Q: What chemical problem does this site on the LexA repressor from Bacillaceae pose for a small helical binder? These are the two chains, each numbered from its first residue.
Target, LexA: MNTTKRNILMFITNYIEEHGYSPSFREVGEAVGLLSTSSIHHHLTALKKSGYITFIERSPRTIRILKV
Binder, starting design: SKEEEENAERAFEAFMLMGRDSRKIRKLSAEIGRKFFKIAKKVYKAVDAGDPKKLKKAIKEAKKLAKKAKGKARKIIEKRIKHLEEILKKVEAQ

Structure prediction before any mutation:
């Protein structure tokens, strides 16, 4: 797994543990240095297609980690 | 290096599994779950650095926490400890 995907998954895990709910897509992008909304959505969609996460389109704070 | 990448992958896998454990434990005891996740962060740093002394220290902390935990929370921690001991063998072999 590449470094960007690892960093995204680690951030989401730490965020959920700290807050008890999912980060927003913008919060994920800011944490890993992806500043455009389309770039953030692209990376999260790739992780979803690979089976690492799920989220509900157009529904904020719905990211769940499916596998490690 | 190859060892550095292997350590990074082991550290990542252990951290993600312990995060999942922590969320399960928090449903049973918020205090035990929070303490377990603090140990998860120490495990990540120790395994990523390939540092068996730090990993042994983190495992000792997990064993102490397991003694304070009860029922299912204790079983989750004990199972993870066995996994961390296997990782320790790999780190020591480097």
């Amino acid at each position: 797994m590449n470094t960007t995907k690892r960093n995204i998954l680690m951030f989401i895990t730490n965020y959920i543990e700290e807050h008890g709910y999912s980060p927003s897509f913008r919060e994920v992008g800011e944490a890993v240095g992806l500043l455009s909304t389309s770039s953030i959505h692209h990376h999260l969609t790739a992780l979803k297609k690979s089976g690492y996460i799920t989220f509900i389109e157009r529904s904020p704070r719905t990211i769940r980690i499916l596998k490690v | 290096s190859k060892e550095e990448e292997e350590n990074a992958e082991r550290a990542f896998e252990a951290f993600m599994l312990m995060g999942r454990d922590s969320r399960k434990i928090r449903k049973l005891s918020a205090e035990i779950g929070r303490k377990f996740f603090k140990i998860a962060k120490k495990v990540y740093k120790a395994v990523d650095a390939g540092d068996p002394k730090k990993l042994k220290k983190a495992i000792k902390e997990a064993k102490k926490l397991a003694k304070k935990a009860k029922g299912k929370a204790r079983k989750i921690i004990e199972k993870r400890i066995k996994h961390l001991e296997e990782i320790l063998k790999k780190v020591e072999a480097q």

A: The site mixes grease with charge. Target M1, L9, M10, I65 and V68 offer a hydrophobic surface, which wants nonpolar side chains. Around it lie positive R6, negative E17 and E18, and polar T13 and N14, which want partners of matching charge or polarity. The starting binder uses two helices. In helix 1, E9 pairs with target R6, F12, F15, M16 and L17 cover the greasy patch, and S22 and R26 reach target E17. In helix 2, F37 lies against target T13, N14 and E17, and Y44 against M10. Every structure and binding effect discussed here is computed; none has been measured.

Q: Take the starting design as the current lead. What happens to affinity for the target when K41->P and Y44->I are introduced into the binder?

A: Affinity is predicted to fall sharply, so the current lead stays. K41 only grazes target N14, while Y44 packs against target M10. With both mutations, the model finds no dependable binding pose. Proline tends to disrupt a helix, and position 41 is in helix 2, which may be the larger problem, but the pair can't be separated.

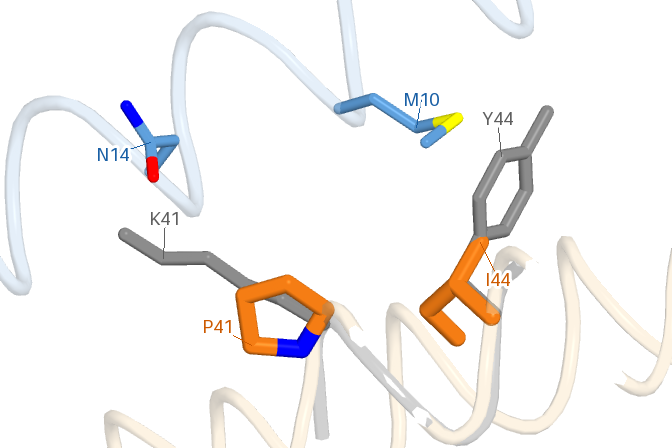
Close-up of K41->P and Y44->I, laid onto the earlier pose, with the old side chains gray, the new ones orange, and target M10 and N14 blue. These views use one predicted model apiece and draw its polar contacts as dashes; some don't hold up in repeat predictions, and the text doesn't count them.

Q: Would you expect S22->R with V47->I to destabilise the binder–target complex?

A: Yes, the complex is likely much destabilised, and the candidate is dropped. S22, in helix 1, hydrogen-bonds to target E17; V47, in helix 2, has no steady target contact. The new pose is unreliable. Arginine's charge should suit E17, so the contacts don't explain the loss; its extra bulk is one possible cause.

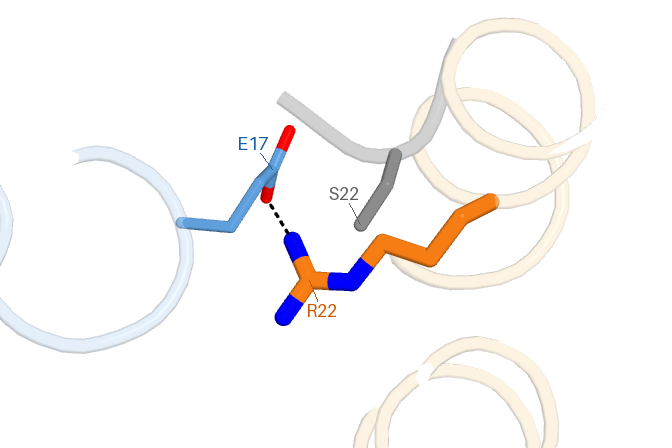
Close-up of S22->R, with target E17 drawn.

Q: A40->G and H83->E: does this pair help or hurt?

A: Hurts, badly, according to the prediction, and the current lead is kept. Neither A40 in helix 2 nor H83 in helix 4 steadily touches the target, yet the predicted pose becomes untrustworthy. Lost contacts can't account for that. Glycine does make helices more flexible, so a looser helix 2 is a plausible reason.

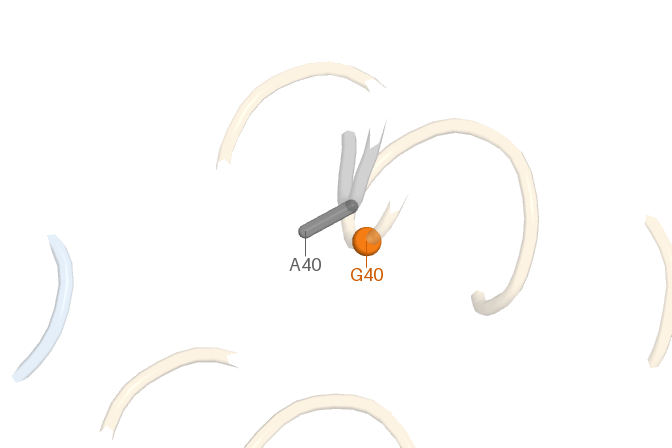
Close-up of A40->G, with no target residue close enough to be drawn.

Q: Is binding gained or reduced with F12->D and G33->H?

A: Reduced, by a large predicted margin, so neither mutation is carried forward. F12 sits in helix 1 against target M1, R6, L9 and M10, whereas G33 in helix 2 has no steady contact. The candidate has no pose worth trusting. Aspartate probably suits this spot poorly because it puts a charge where a greasy ring met mostly greasy neighbours.

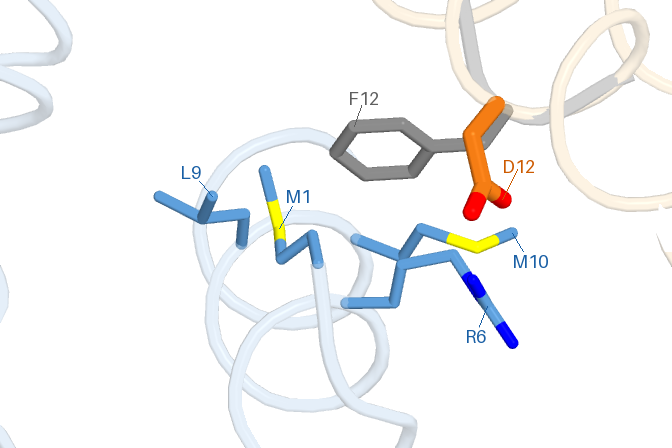
Close-up of F12->D, laid onto the earlier pose, with target M1, R6, L9 and M10 drawn.

Q: Tell me whether E9->Q plus Y44->Q leaves the binder binding the target better or worse than the running best.

A: Worse, and by a lot, in the prediction; the current lead stands. E9 forms a salt bridge with target R6, and Y44 packs on target M10. The model no longer places the binder with confidence. Glutamine is close to glutamate in size but has no charge to offer R6, a likely part of the cost, though Y44->Q may contribute too.

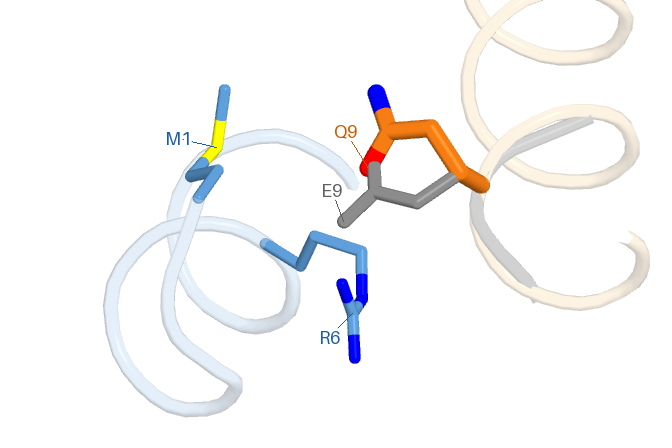
Close-up of E9->Q, laid onto the earlier pose, with target M1 and R6 drawn.

Q: What happens to affinity when K2->D and G19->A are introduced?

A: Affinity is predicted to rise strongly, and both mutations join the current lead. Position 2 has no steady target contact before or after, and position 19 merely grazes target T13, no longer E17. The changes appear elsewhere: E5 gains a salt bridge with target R6, while S22 loses its hydrogen bond to E17. The extra acid pairing with R6 may help, but why these two mutations bring it about isn't clear.

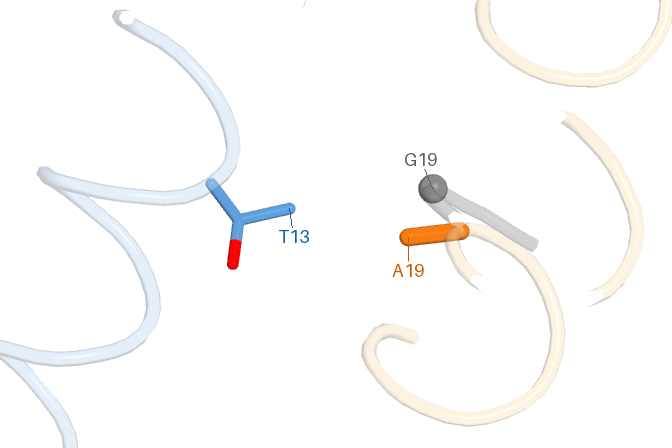
Close-up of G19->A, with target T13 drawn.

Q: Would you expect S22->T and F37->W to destabilise the complex?

A: No, the complex is likely stabilised, a plain predicted improvement, and both mutations are carried forward. T22 grazes target E17 just as S22 did. W37 keeps the packing on target N14 and E17 and adds a hydrogen bond to E18, while nearby K41 gains a salt bridge with E18. Tryptophan can hydrogen-bond where phenylalanine's side chain can't, which may be the advantage, though T22 could share in it.

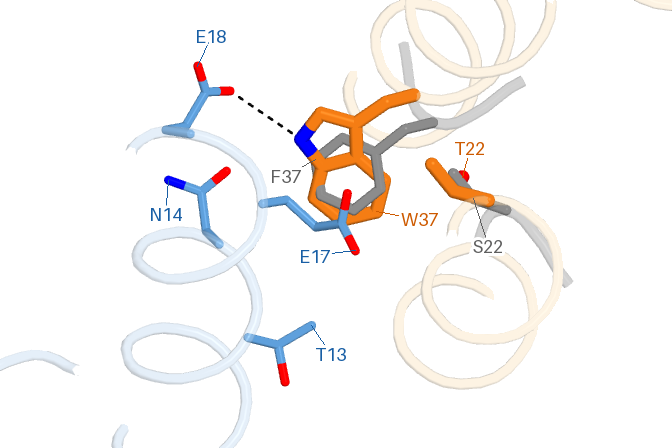
Close-up of S22->T and F37->W, with target T13, N14, E17 and E18 drawn.

Q: On that new lead, does E9->Y with W37->R help or hurt?

A: Hurts, with a large predicted loss, so the current lead remains. E9 was paired with target R6, and W37 was packed on N14 and E17 and bonded to E18. No reliable pose replaces them. Tyrosine lacks the negative charge that R6 was paired with, a probable factor; the share due to W37->R is unknown.

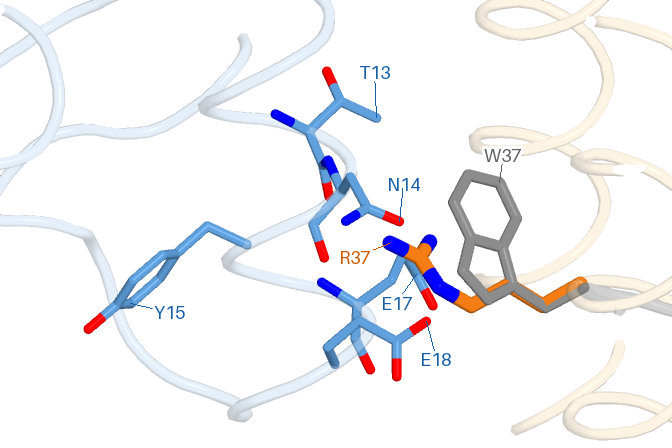
Close-up of W37->R, laid onto the earlier pose, with target T13, N14, Y15, E17 and E18 drawn.

Q: Is binding gained or reduced with A8->M and F15->Y?

A: Reduced, plainly though not drastically, by prediction; the candidate is set aside. M8 grazes target R6 as A8 did. Y15 still packs on target M10 and T13 and adds a hydrogen bond to M10's backbone. T22 and R26 also gain contacts with E17, but M16 loses its packing on L9. That lost greasy contact may matter, yet the overall tally doesn't really explain the result.

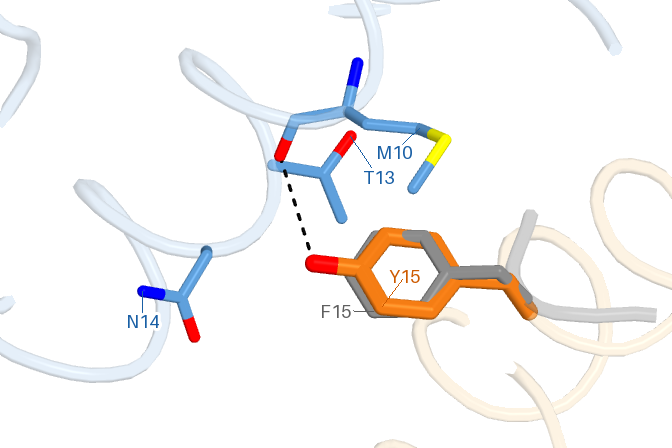
Close-up of F15->Y, with target M10, T13 and N14 drawn.

Q: Does W37->L together with V47->I leave the binder binding better or worse than the running best?

A: Worse, by a wide predicted margin, and the lead is unchanged. L37 still packs on target E17 but loses N14 and the hydrogen bond to E18. F15 and K41 pick up contacts with N14, while M16 comes away from L9. Position 47 touches nothing on the target either way. Leucine has no aromatic ring and can't hydrogen-bond through its side chain, which probably makes it a weak stand-in for tryptophan.

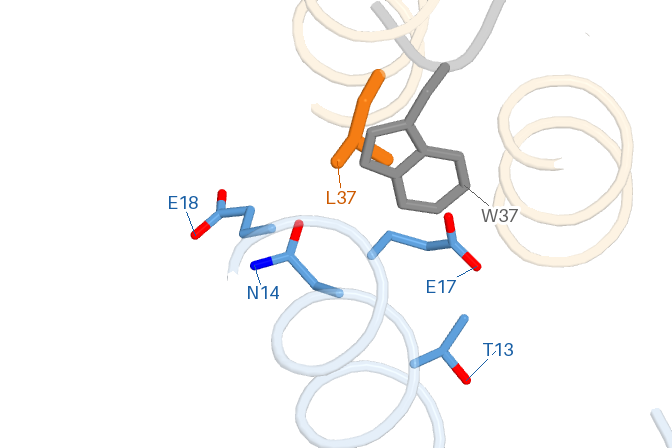
Close-up of W37->L, with target T13, N14, E17 and E18 drawn.

Q: What happens to affinity with R20->V and T22->Y?

A: Affinity is predicted to drop heavily, so the current lead holds. In helix 1, R20 grazes target V68 and T22 grazes E17. Such light contacts wouldn't foretell the loss of a credible pose. Tyrosine is much bigger than threonine, so crowding at 22 is a possible reason, not an established one.

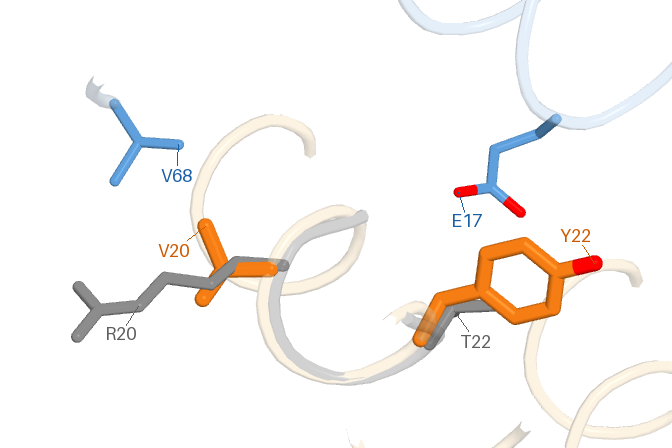
Close-up of R20->V and T22->Y, laid onto the earlier pose, with target E17 and V68 drawn.

Q: Would F12->H and W37->F destabilise the complex?

A: Yes, the complex is likely strongly destabilised, and neither mutation is kept. H12 holds on to target M1, R6 and L9 but loses M10. F37 keeps N14 and E17 but loses the hydrogen bond to E18, and K41's salt bridge with E18 goes too. Histidine is more polar than phenylalanine, so it may suit the greasy patch less well; the two effects can't be divided.

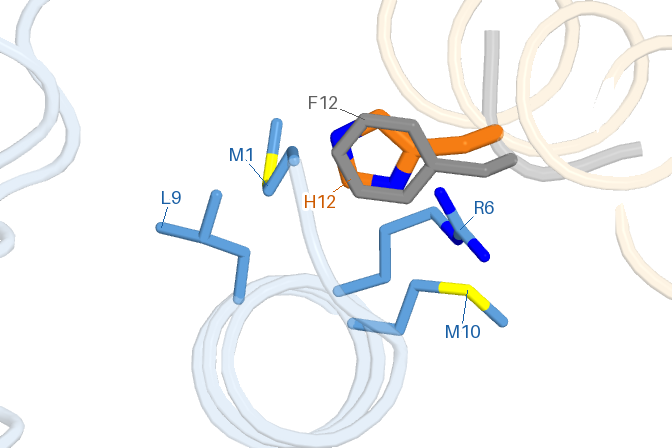
Close-up of F12->H, with target M1, R6, L9 and M10 drawn.

Q: E5->Y and E9->D: help or hurt?

A: Hurts, severely, in the prediction, so the lead survives. D9 keeps the salt bridge with target R6, but Y5 has no steady contact where E5 had a second one. Losing that negative charge is the likelier reason, although the shorter acid at 9 may also cost something.

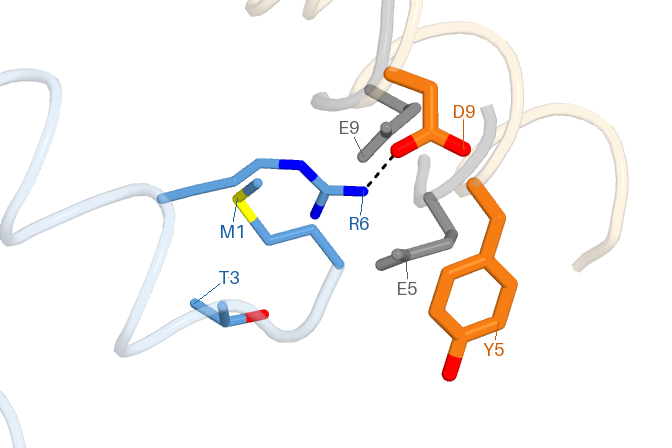
Close-up of E5->Y and E9->D, with target M1, T3 and R6 drawn.

Q: Is binding gained or reduced with E9->W and Y44->M?

A: Reduced, again by a large predicted amount, and the current lead stays put. W9 packs on target M1 but gives up the salt bridge with R6, and M44 loses Y44's packing on M10. A greasy contact with M1 probably doesn't repay the lost charge pairing, though position 44 clouds the comparison.

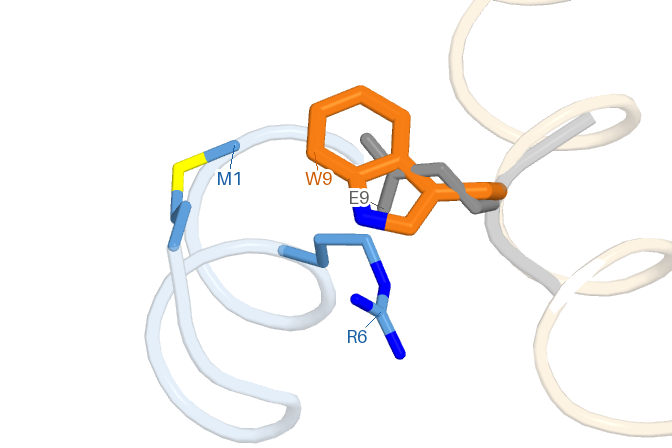
Close-up of E9->W, with target M1 and R6 drawn.

Q: Does E3->R with A19->G leave the binder better or worse than the running best?

A: Better, by a plain predicted margin, and both mutations enter the current lead. R3 has no steady target contact, and G19, glycine once more, grazes T13 and E17 as A19 did. Nearby, M16 adds packing on target M10, T22 packs on E17, and R26 adds a hydrogen bond to E17's backbone. These fit a better interface, but the contacts don't show how the mutations produce them.

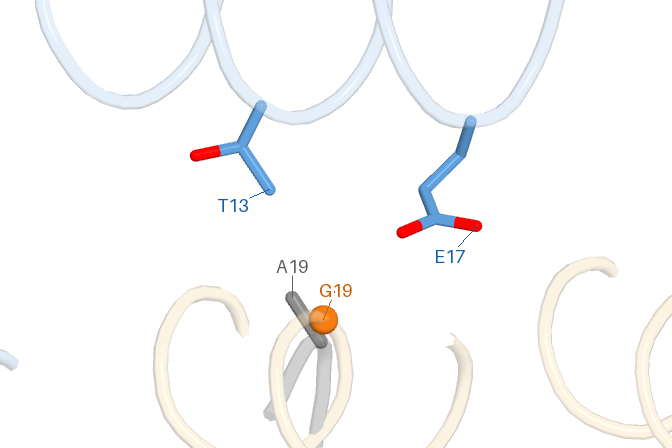
Close-up of A19->G, with target T13 and E17 drawn.

Q: What happens to affinity with M16->V and T22->H?

A: Affinity is predicted to fall steeply; the lead is retained. M16 packs on target L9, M10, T13, I65 and V68, and T22 on E17. The candidate yields no believable pose. Valine is greasy but smaller, so it probably can't cover so wide a surface, though T22->H may add to the damage.

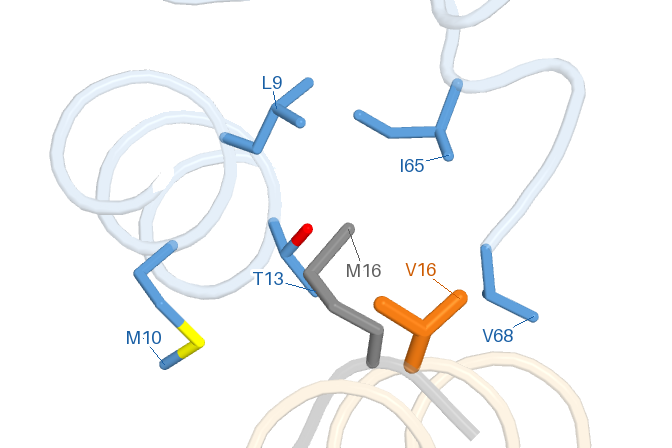
Close-up of M16->V, with target L9, M10, T13, I65 and V68 drawn.

Q: Would E5->Q and W37->Y destabilise the complex?

A: Yes, the complex is likely greatly destabilised, and the candidate goes no further. E5 pairs with target R6; W37 now packs on T13, N14 and E17 and hydrogen-bonds to N14. The pose can't be trusted once both change. Glutamine's missing charge is a reasonable suspect, while tyrosine's part can't be isolated.

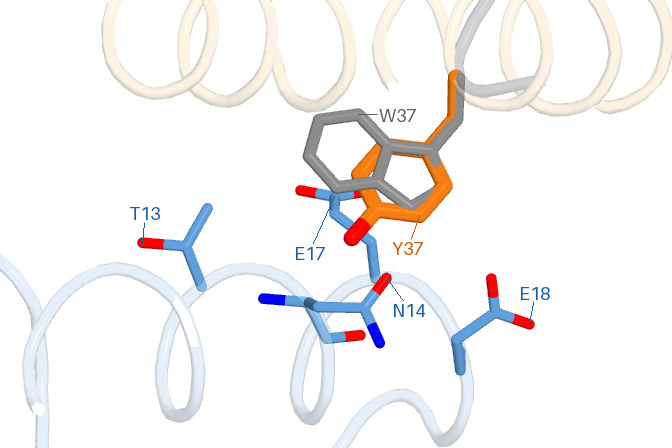
Close-up of W37->Y, laid onto the earlier pose, with target T13, N14, E17 and E18 drawn.

Q: Does T22->Y with R26->A help or hurt?

A: Hurts, with a large predicted loss, so the current lead is untouched. T22 packs on target E17, and R26 both pairs with E17's charge and hydrogen-bonds to its backbone. The model offers no firm pose for the pair. Alanine can make neither polar contact, a likely contributor beside the bulky tyrosine.

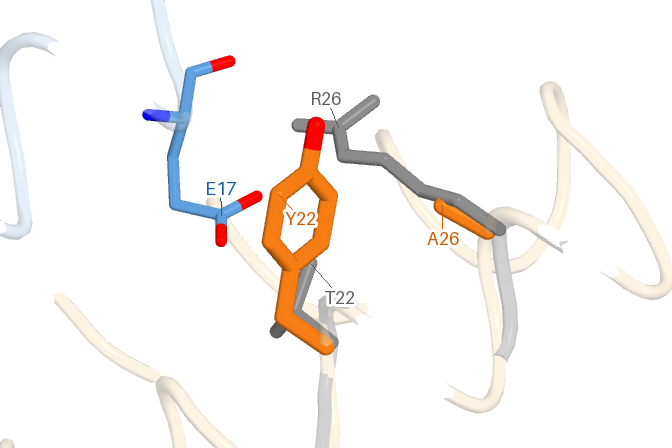
Close-up of T22->Y and R26->A, laid onto the earlier pose, with target E17 drawn.

Q: Which sequence leads after all of that?

A: The lead from E3->R and A19->G, predicted to bind far better than the starting design. It differs from the start by K2->D, E3->R, S22->T and F37->W, with glycine back at 19.
Final binder: SDREEENAERAFEAFMLMGRDTRKIRKLSAEIGRKFWKIAKKVYKAVDAGDPKKLKKAIKEAKKLAKKAKGKARKIIEKRIKHLEEILKKVEAQ

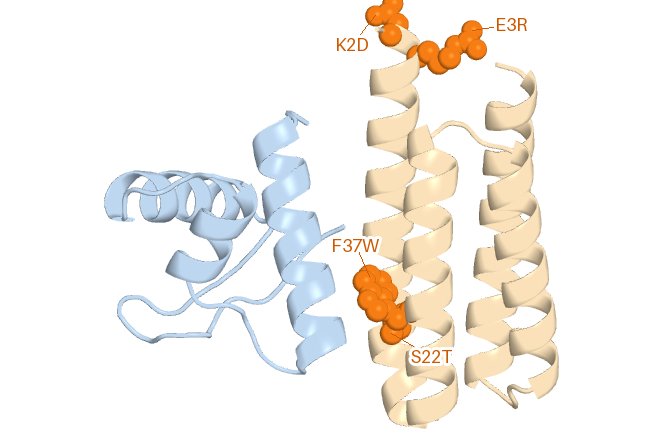
The whole final complex, with the target pale blue, the binder pale orange, and the side chains that differ from the start shown as orange spheres.

Q: So what does this target want from a binder?

A: The predictions favor acids at 5 and 9 facing target R6; every uncharged replacement tried there came with a large loss. They favor large greasy side chains at 12 and 16 over the hydrophobic patch, with phenylalanine at 15 and tyrosine at 44 on M10. At 22, small serine or threonine fares better than arginine, tyrosine or histidine. Arginine at 26 suits E17, and tryptophan at 37, with lysine at 41, suits the polar and acidic edge at N14, E17 and E18. What to avoid is charge in the greasy patch, loss of charge opposite R6, bulk at 22, and probably proline or glycine within helix 2. Position 19 improved alongside other mutations both as alanine and as glycine, so it teaches little. Since mutations always came in pairs, each of these lessons is a lead to test singly, not a settled rule.